User: What surface of the target does this minibinder cover?

The target, a DUF4325 domain-containing protein from Pseudomonadota: MYQIKIAKDFSRTPGGRHKRLGPASGEEFRDVLVQTLKMHPNENIEIIFDGAEGYGSSFLEEAFGGLVRLNLFPDNIIRDRLILTANSPDFETYVSETKQYIRDAISRKSIRR

The 78-residue starting binder: MEIIKELKLHIPYDKDHSFEIKIKDGILRLVFRSNKPGKKFKAVWEMPLKNGVIPKEKLEEIFKDFYESNLEYIERNR

Predicted structure:
Amino acid sequence: MYQIKIAKDFSRTPGGRHKRLGPASGEEFRDVLVQTLKMHPNENIEIIFDGAEGYGSSFLEEAFGGLVRLNLFPDNIIRDRLILTANSPDFETYVSETKQYIRDAISRKSIRR
Amino acid sequence: MEIIKELKLHIPYDKDHSFEIKIKDGILRLVFRSNKPGKKFKAVWEMPLKNGVIPKEKLEEIFKDFYESNLEYIERNR
Repeated sequence: MYQIKIAKDFSRTPGGRHKRLGPASGEEFRDVLVQTLKMHPNENIEIIFDGAEGYGSSFLEEAFGGLVRLNLFPDNIIRDRLILTANSPDFETYVSETKQYIRDAISRKSIRR
Repeated sequence: MEIIKELKLHIPYDKDHSFEIKIKDGILRLVFRSNKPGKKFKAVWEMPLKNGVIPKEKLEEIFKDFYESNLEYIERNR
């Protein structure tokens, strides 16, 4: 299993939605997820949320919902191979919100034809 | 052009939600907190400032994005 610890490997204070406004954006982390999935095609990817100071909703939605919207990977790959982990109760809300963003993005694709 | 070097604002939104803006020692820090019982949420965005300052217009653009994003969280979790 390949691991990404967001706080260690990316940022302790992940930014907003777009690269334009500042560092460590949701768009930037989405690029990290794309590259990681391509480099590890036969392996689950664990995303560890612990250790950051907090995550904005737009960061999470763009990184993970945006990953679905790119349509570079089958939806089941994103849903099933990204293992979203919170080891402390303090980070469970971020995992819960992220799972919802993935579900919402997948749902919106099936409405659009 | 107005530049900003130091700032500390606490912006209550309602009984459960607040925003903070801080500029000190060349660092911009934005915080959103939701303290709803059983569903706490915190967003923190921190970045270094070039030459320790930021133009007022740029700060307003950054905060507007942060604020609007977290208002979406508030609406979804009413």

Advisor: It covers glycine-rich target loops around T13–P23 and E53–G56, plus neighbouring helices bearing S58, Y94, E97 and Y101, mainly using its fourth strand and its helix. Every structure and binding outcome here comes from computation rather than measurement.

User: Binder F41 rests against target Y94, A43 grazes target G54–G56, and K58 grazes target R20 and L21. Say whether combining F41Y, A43H and K58R raises binding.

Advisor: It does, in the prediction, and this design becomes the running best. Y41 adds a hydrogen bond to Y94, H43 lies against G54 and Y55, and R58 hydrogen-bonds to R20's backbone. Binder V44 also gains a backbone pairing with target E53, although binder R29 loses its salt bridge there. Closer fit may explain the gain, but no single replacement can be credited.

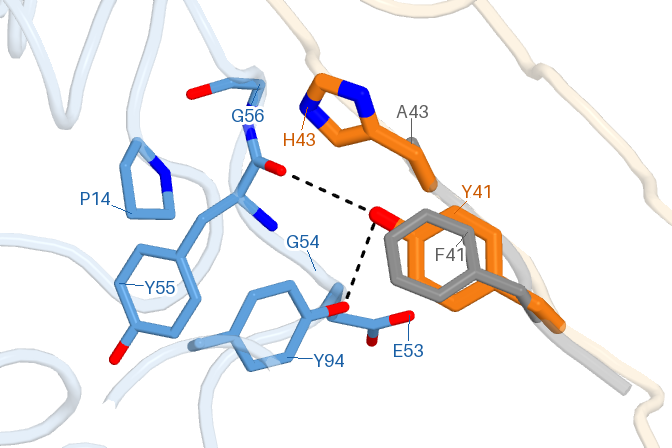
F41Y and A43H near target E53–G56 and Y94, with the old binder laid onto the new pose, old side chains gray, new ones orange and target residues blue. The close-ups each come from a single predicted structure, whose polar contacts are dashed; the discussion ignores those that don't recur across predictions.

User: R76, on the binder's helix, leans on target E97. Does R76M improve recognition of the target?

Advisor: No, predicted recognition worsens sharply. Methionine still touches E97, but probably suits that acidic neighbour less well than positively charged arginine.

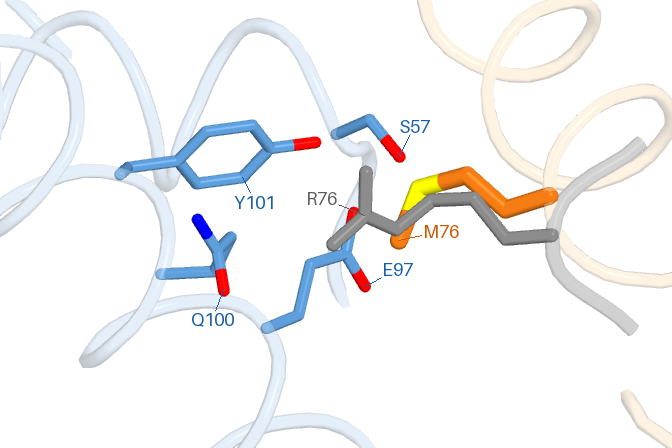
R76M beside target S57, E97, Q100 and Y101.

User: Binder I62, also helical, touches target L21. How's binding affected by I62Q?

Advisor: Very negatively, as modelled. No reliable pose emerges, so new contacts are unknown. A polar amide plausibly spoils the hydrophobic contact with leucine.

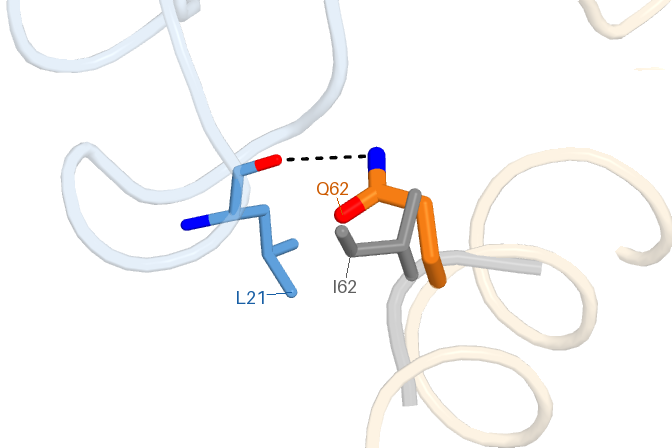
I62Q beside target L21.

User: Binder E61 forms a salt bridge with target R20 and touches target L21. Is the E61N design expected to keep, gain or lose binding?

Advisor: It is expected to keep it, and the running best stands. Asparagine loses the bridge and only brushes L21, suggesting those contacts are dispensable.

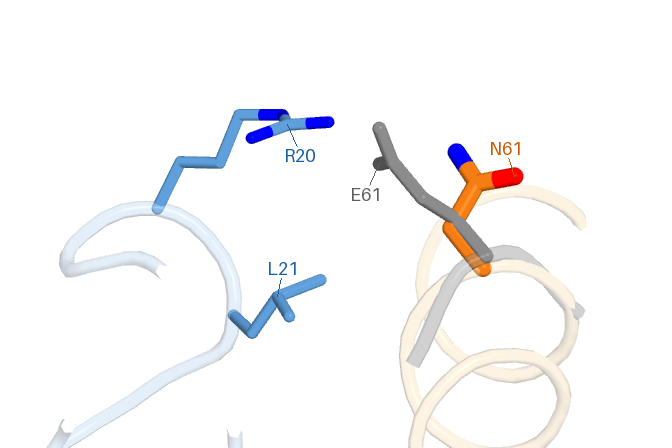
E61N beside target R20 and L21.

User: Explain briefly how E61P, replacing that same bridging glutamate, changes binding.

Advisor: It erodes predicted binding. Proline hardly reaches target L21, and binder R58 loses its bond to target R20. Since asparagine is tolerated, the likelier cause is proline disturbing the binder's helix.

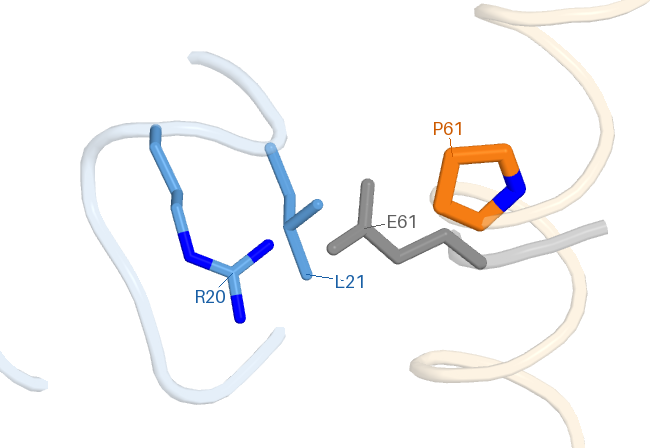
E61P beside target R20 and L21.

User: H43, on the binder's fourth strand, lies against target G54 and Y55. Say whether H43F raises binding.

Advisor: It doesn't; predicted binding falls steeply, with no dependable pose. A larger ring lacking histidine's hydrogen-bonding nitrogens may fit this loop poorly.

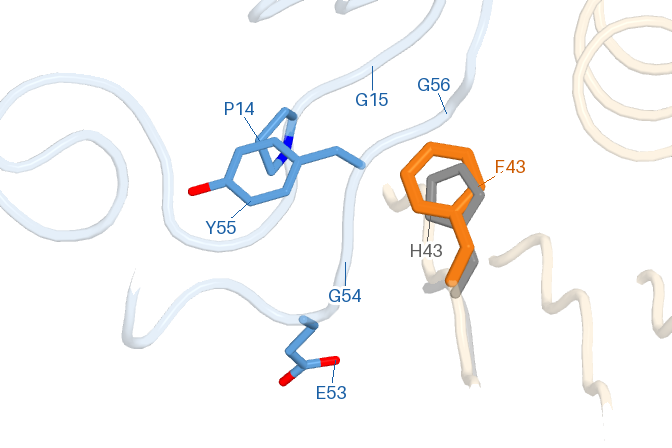
H43F among target P14, G15 and E53–G56.

User: Its neighbour K42 only skims target E53 and G54. Does K42A improve recognition?

Advisor: Yes, predicted recognition improves, and K42A joins the running best. Alanine skims the same residues, so the contacts don't explain the gain.

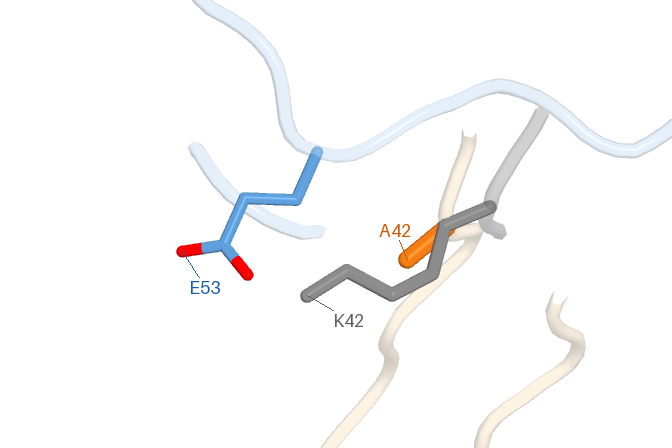
K42A beside target E53.

User: Binder R76 now forms a salt bridge with target E97 and hydrogen-bonds to target S57 and Y101. How's binding affected by R76Y?

Advisor: Negatively, by a large predicted margin. Tyrosine gives up those links and merely grazes target T93. A rigid, neutral ring apparently cannot substitute for arginine's reach and charge.

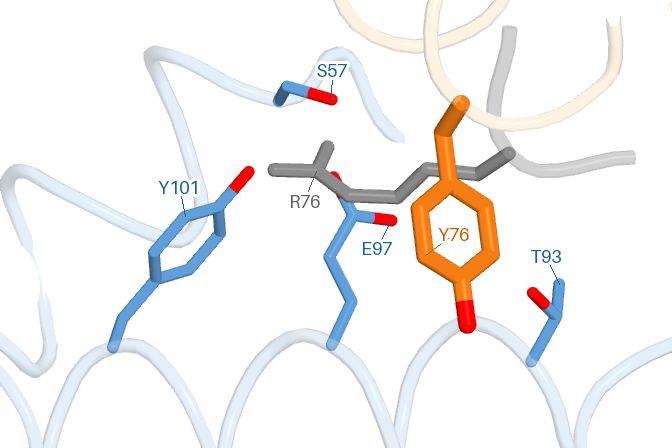
R76Y among target S57, T93, E97 and Y101.

User: Binder A42 skims target E53 and G54, and binder E61 contacts target R20 and L21. Binder W45 nestles against target T13, G15, G22 and P23, hydrogen-bonding to P23's backbone. Should a design with A42L, W45H and E61Q keep, gain or lose binding?

Advisor: It is predicted to lose a great deal, and its placement is uncertain. Removing tryptophan's broad ring from the loop is a plausible cause, but these replacements cannot be separated.

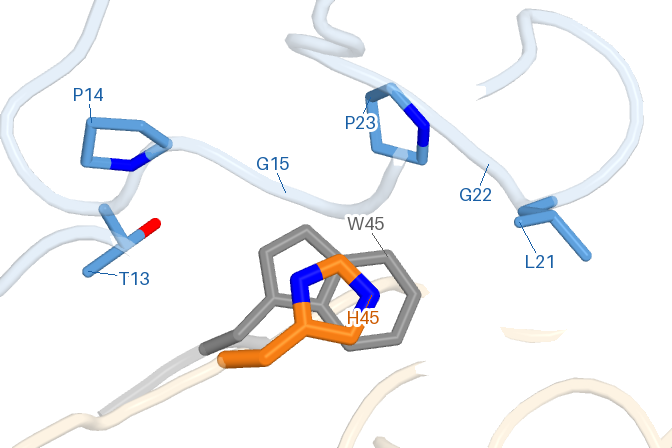
W45H near target T13–G15 and L21–P23, with the variant laid onto the earlier design's pose.

User: E72, on the binder's helix, sits against target S57. Explain briefly how E72L changes binding.

Advisor: It weakens modelled binding. Leucine still meets S57, but binder R76 loses its hydrogen bond there, and binder W45 loses its hold on target P23. This polar patch may prefer a polar partner.

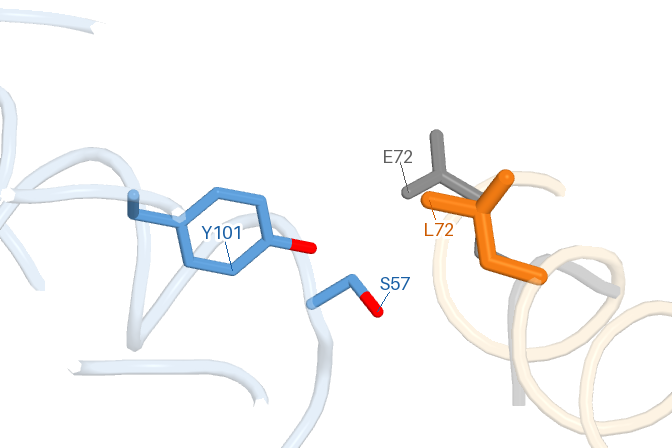
E72L beside target S57 and Y101.

User: Binder H43 still lies against target G54 and Y55. Say whether H43A raises binding.

Advisor: It doesn't; predicted binding is flat, so H43 stays. Alanine only brushes the loop, and binder V44 loses its backbone pairing with target E53. Perhaps in compensation, binder R29 regains its bridge to E53 and binder Y41 bonds to the backbone of target Y55 and S57.

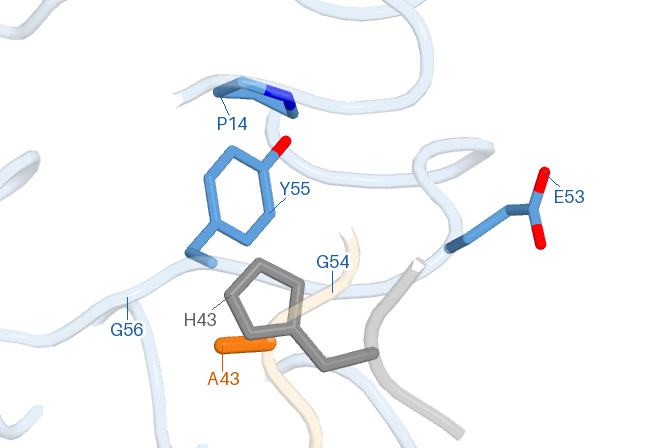
H43A near target P14 and E53–G56.

User: Binder R76 still links target S57, E97 and Y101. Does R76Q improve recognition?

Advisor: No, computed recognition is far worse. Glutamine scarcely reaches E97 or Y101. Together with methionine and tyrosine, this suggests the position needs a long, positive side chain.

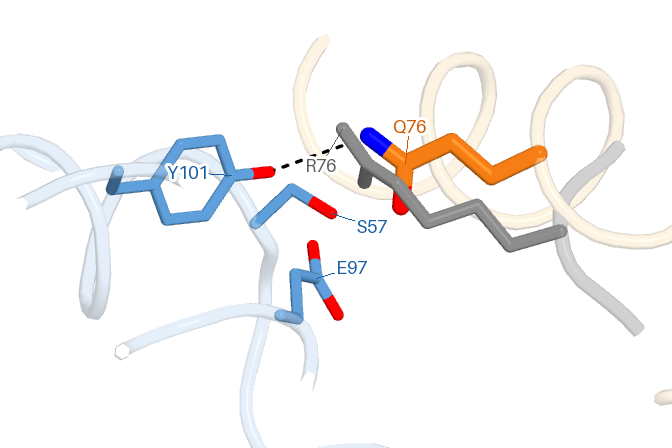
R76Q beside target S57, E97 and Y101.

User: N77, at the end of the binder's helix, hydrogen-bonds to target T93. How's binding affected by N77D?

Advisor: Positively, in the prediction, and N77D enters the running best. Aspartate makes no lasting target contact, but binder H43 now touches and hydrogen-bonds to target Y94, while binder Y41 stops resting against it. The benefit may therefore be indirect.

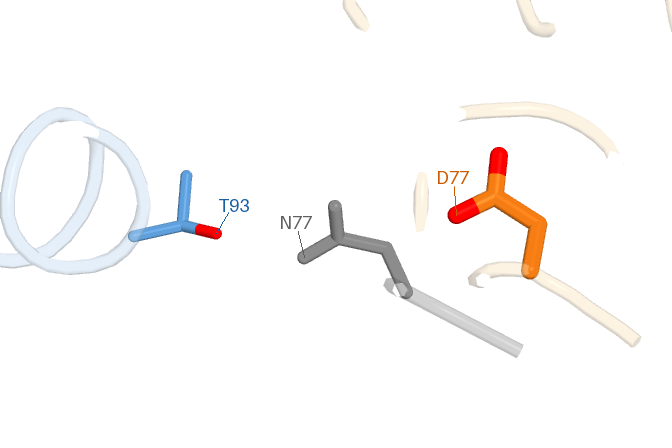
N77D near target T93.

User: With binder H43 now contacting target Y94 as well as G54 and Y55, is H43A expected to keep, gain or lose binding?

Advisor: It is expected to lose binding heavily. Alanine only grazes target G54–G56, and backbone pairings vanish between binder V44 and target E53 and between binder S69 and target S57. Histidine's added link to Y94 may be why a previously neutral replacement now costs so much.

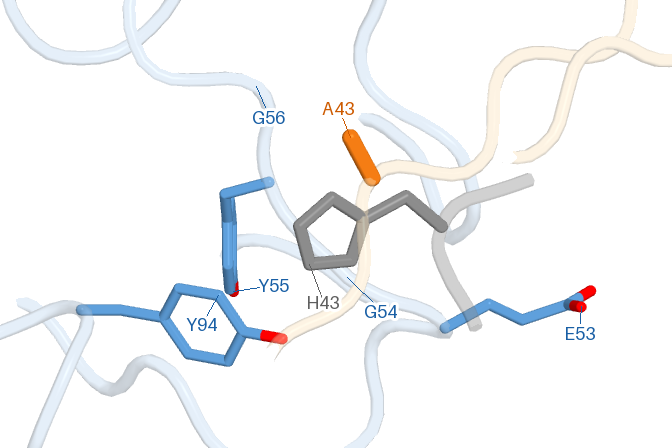
H43A near target E53–G56 and Y94.

User: D65, on the binder's helix, touches target L21. Explain briefly how D65Y changes binding.

Advisor: It leaves predicted binding about as is, and isn't carried forward. Tyrosine meets target H18 and L21 and hydrogen-bonds to target R20, so extra contacts need not bring a gain.

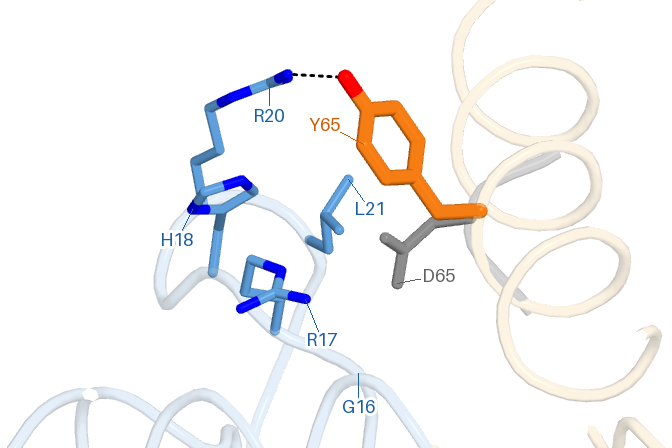
D65Y among target G16, R17, H18, R20 and L21.

User: P37, in a binder loop, has no stable target contact; binder H43 meets target G54, Y55 and Y94, and binder D65 meets target L21. Say whether combining P37K, H43A and D65Y raises binding.

Advisor: It doesn't; modelled binding is roughly level, and the running best stands. K37 finds no steady partner, A43 brushes target Y55 and G56, and Y65 bonds to target R20 while touching L21. The pose shifts, bringing binder Y41 against G56. That rearrangement may offset losing histidine, though neither accompanying replacement can be credited alone.

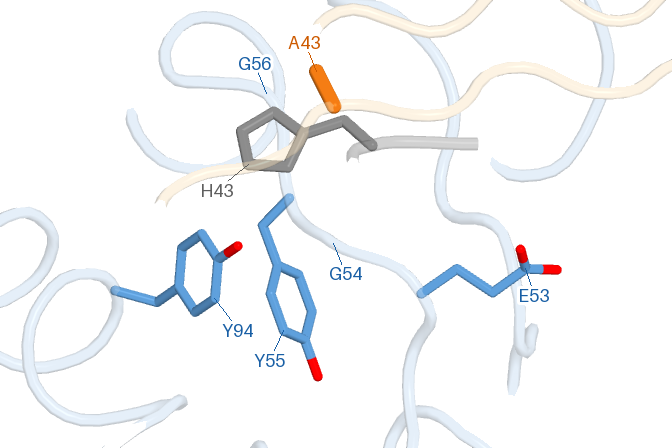
H43A beside target E53–G56 and Y94.

User: Which design is best overall?

Advisor: The one carrying F41Y, K42A, A43H, K58R and N77D. Its interface is confidently modelled, and its predicted binding is far better than the starting binder's.

Its sequence: MEIIKELKLHIPYDKDHSFEIKIKDGILRLVFRSNKPGKKYAHVWEMPLKNGVIPKERLEEIFKDFYESNLEYIERDR

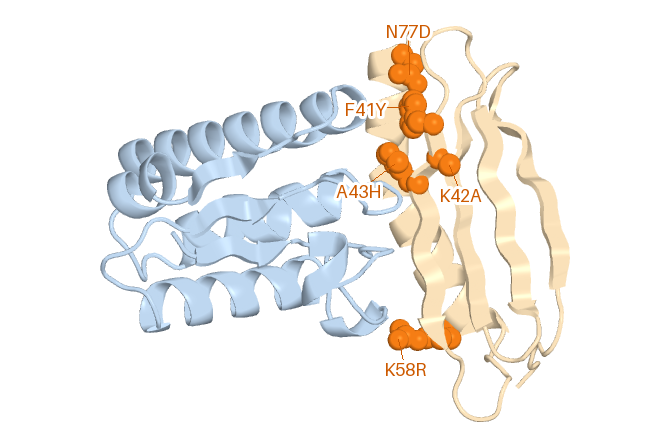
The whole final complex, with the target pale blue, the binder pale orange and side chains that differ from the start as orange spheres.

User: What does this target want from a binder?

Advisor: The predictions favor a strand fitted closely to the target's loops. Binder H43 offers a compact polar ring to target G54, Y55 and Y94, binder V44 pairs backbones with target E53, and binder W45 spreads a broad ring over target G15, G22 and P23. At binder position 42, alanine is preferred to lysine.

Along the binder's helix, they favor hydrophobic I62 near target L21, polar E72 by target S57 and, especially, long, positive R76 opposite target E97. Small, polar S69 hydrogen-bonds to target S57 and S58, while aromatic Y73 spans target Y55–S57, Y94 and E97, though no replacement tests either binder residue.

Binder positions 61 and 65 allow some variation. The predictions disfavor neutral replacements for R76, proline at 61, glutamine at 62, leucine at 72 and phenylalanine at 43. Alanine at 43 is tolerated in some designs and very costly in another, so each replacement needs judging in its current surroundings.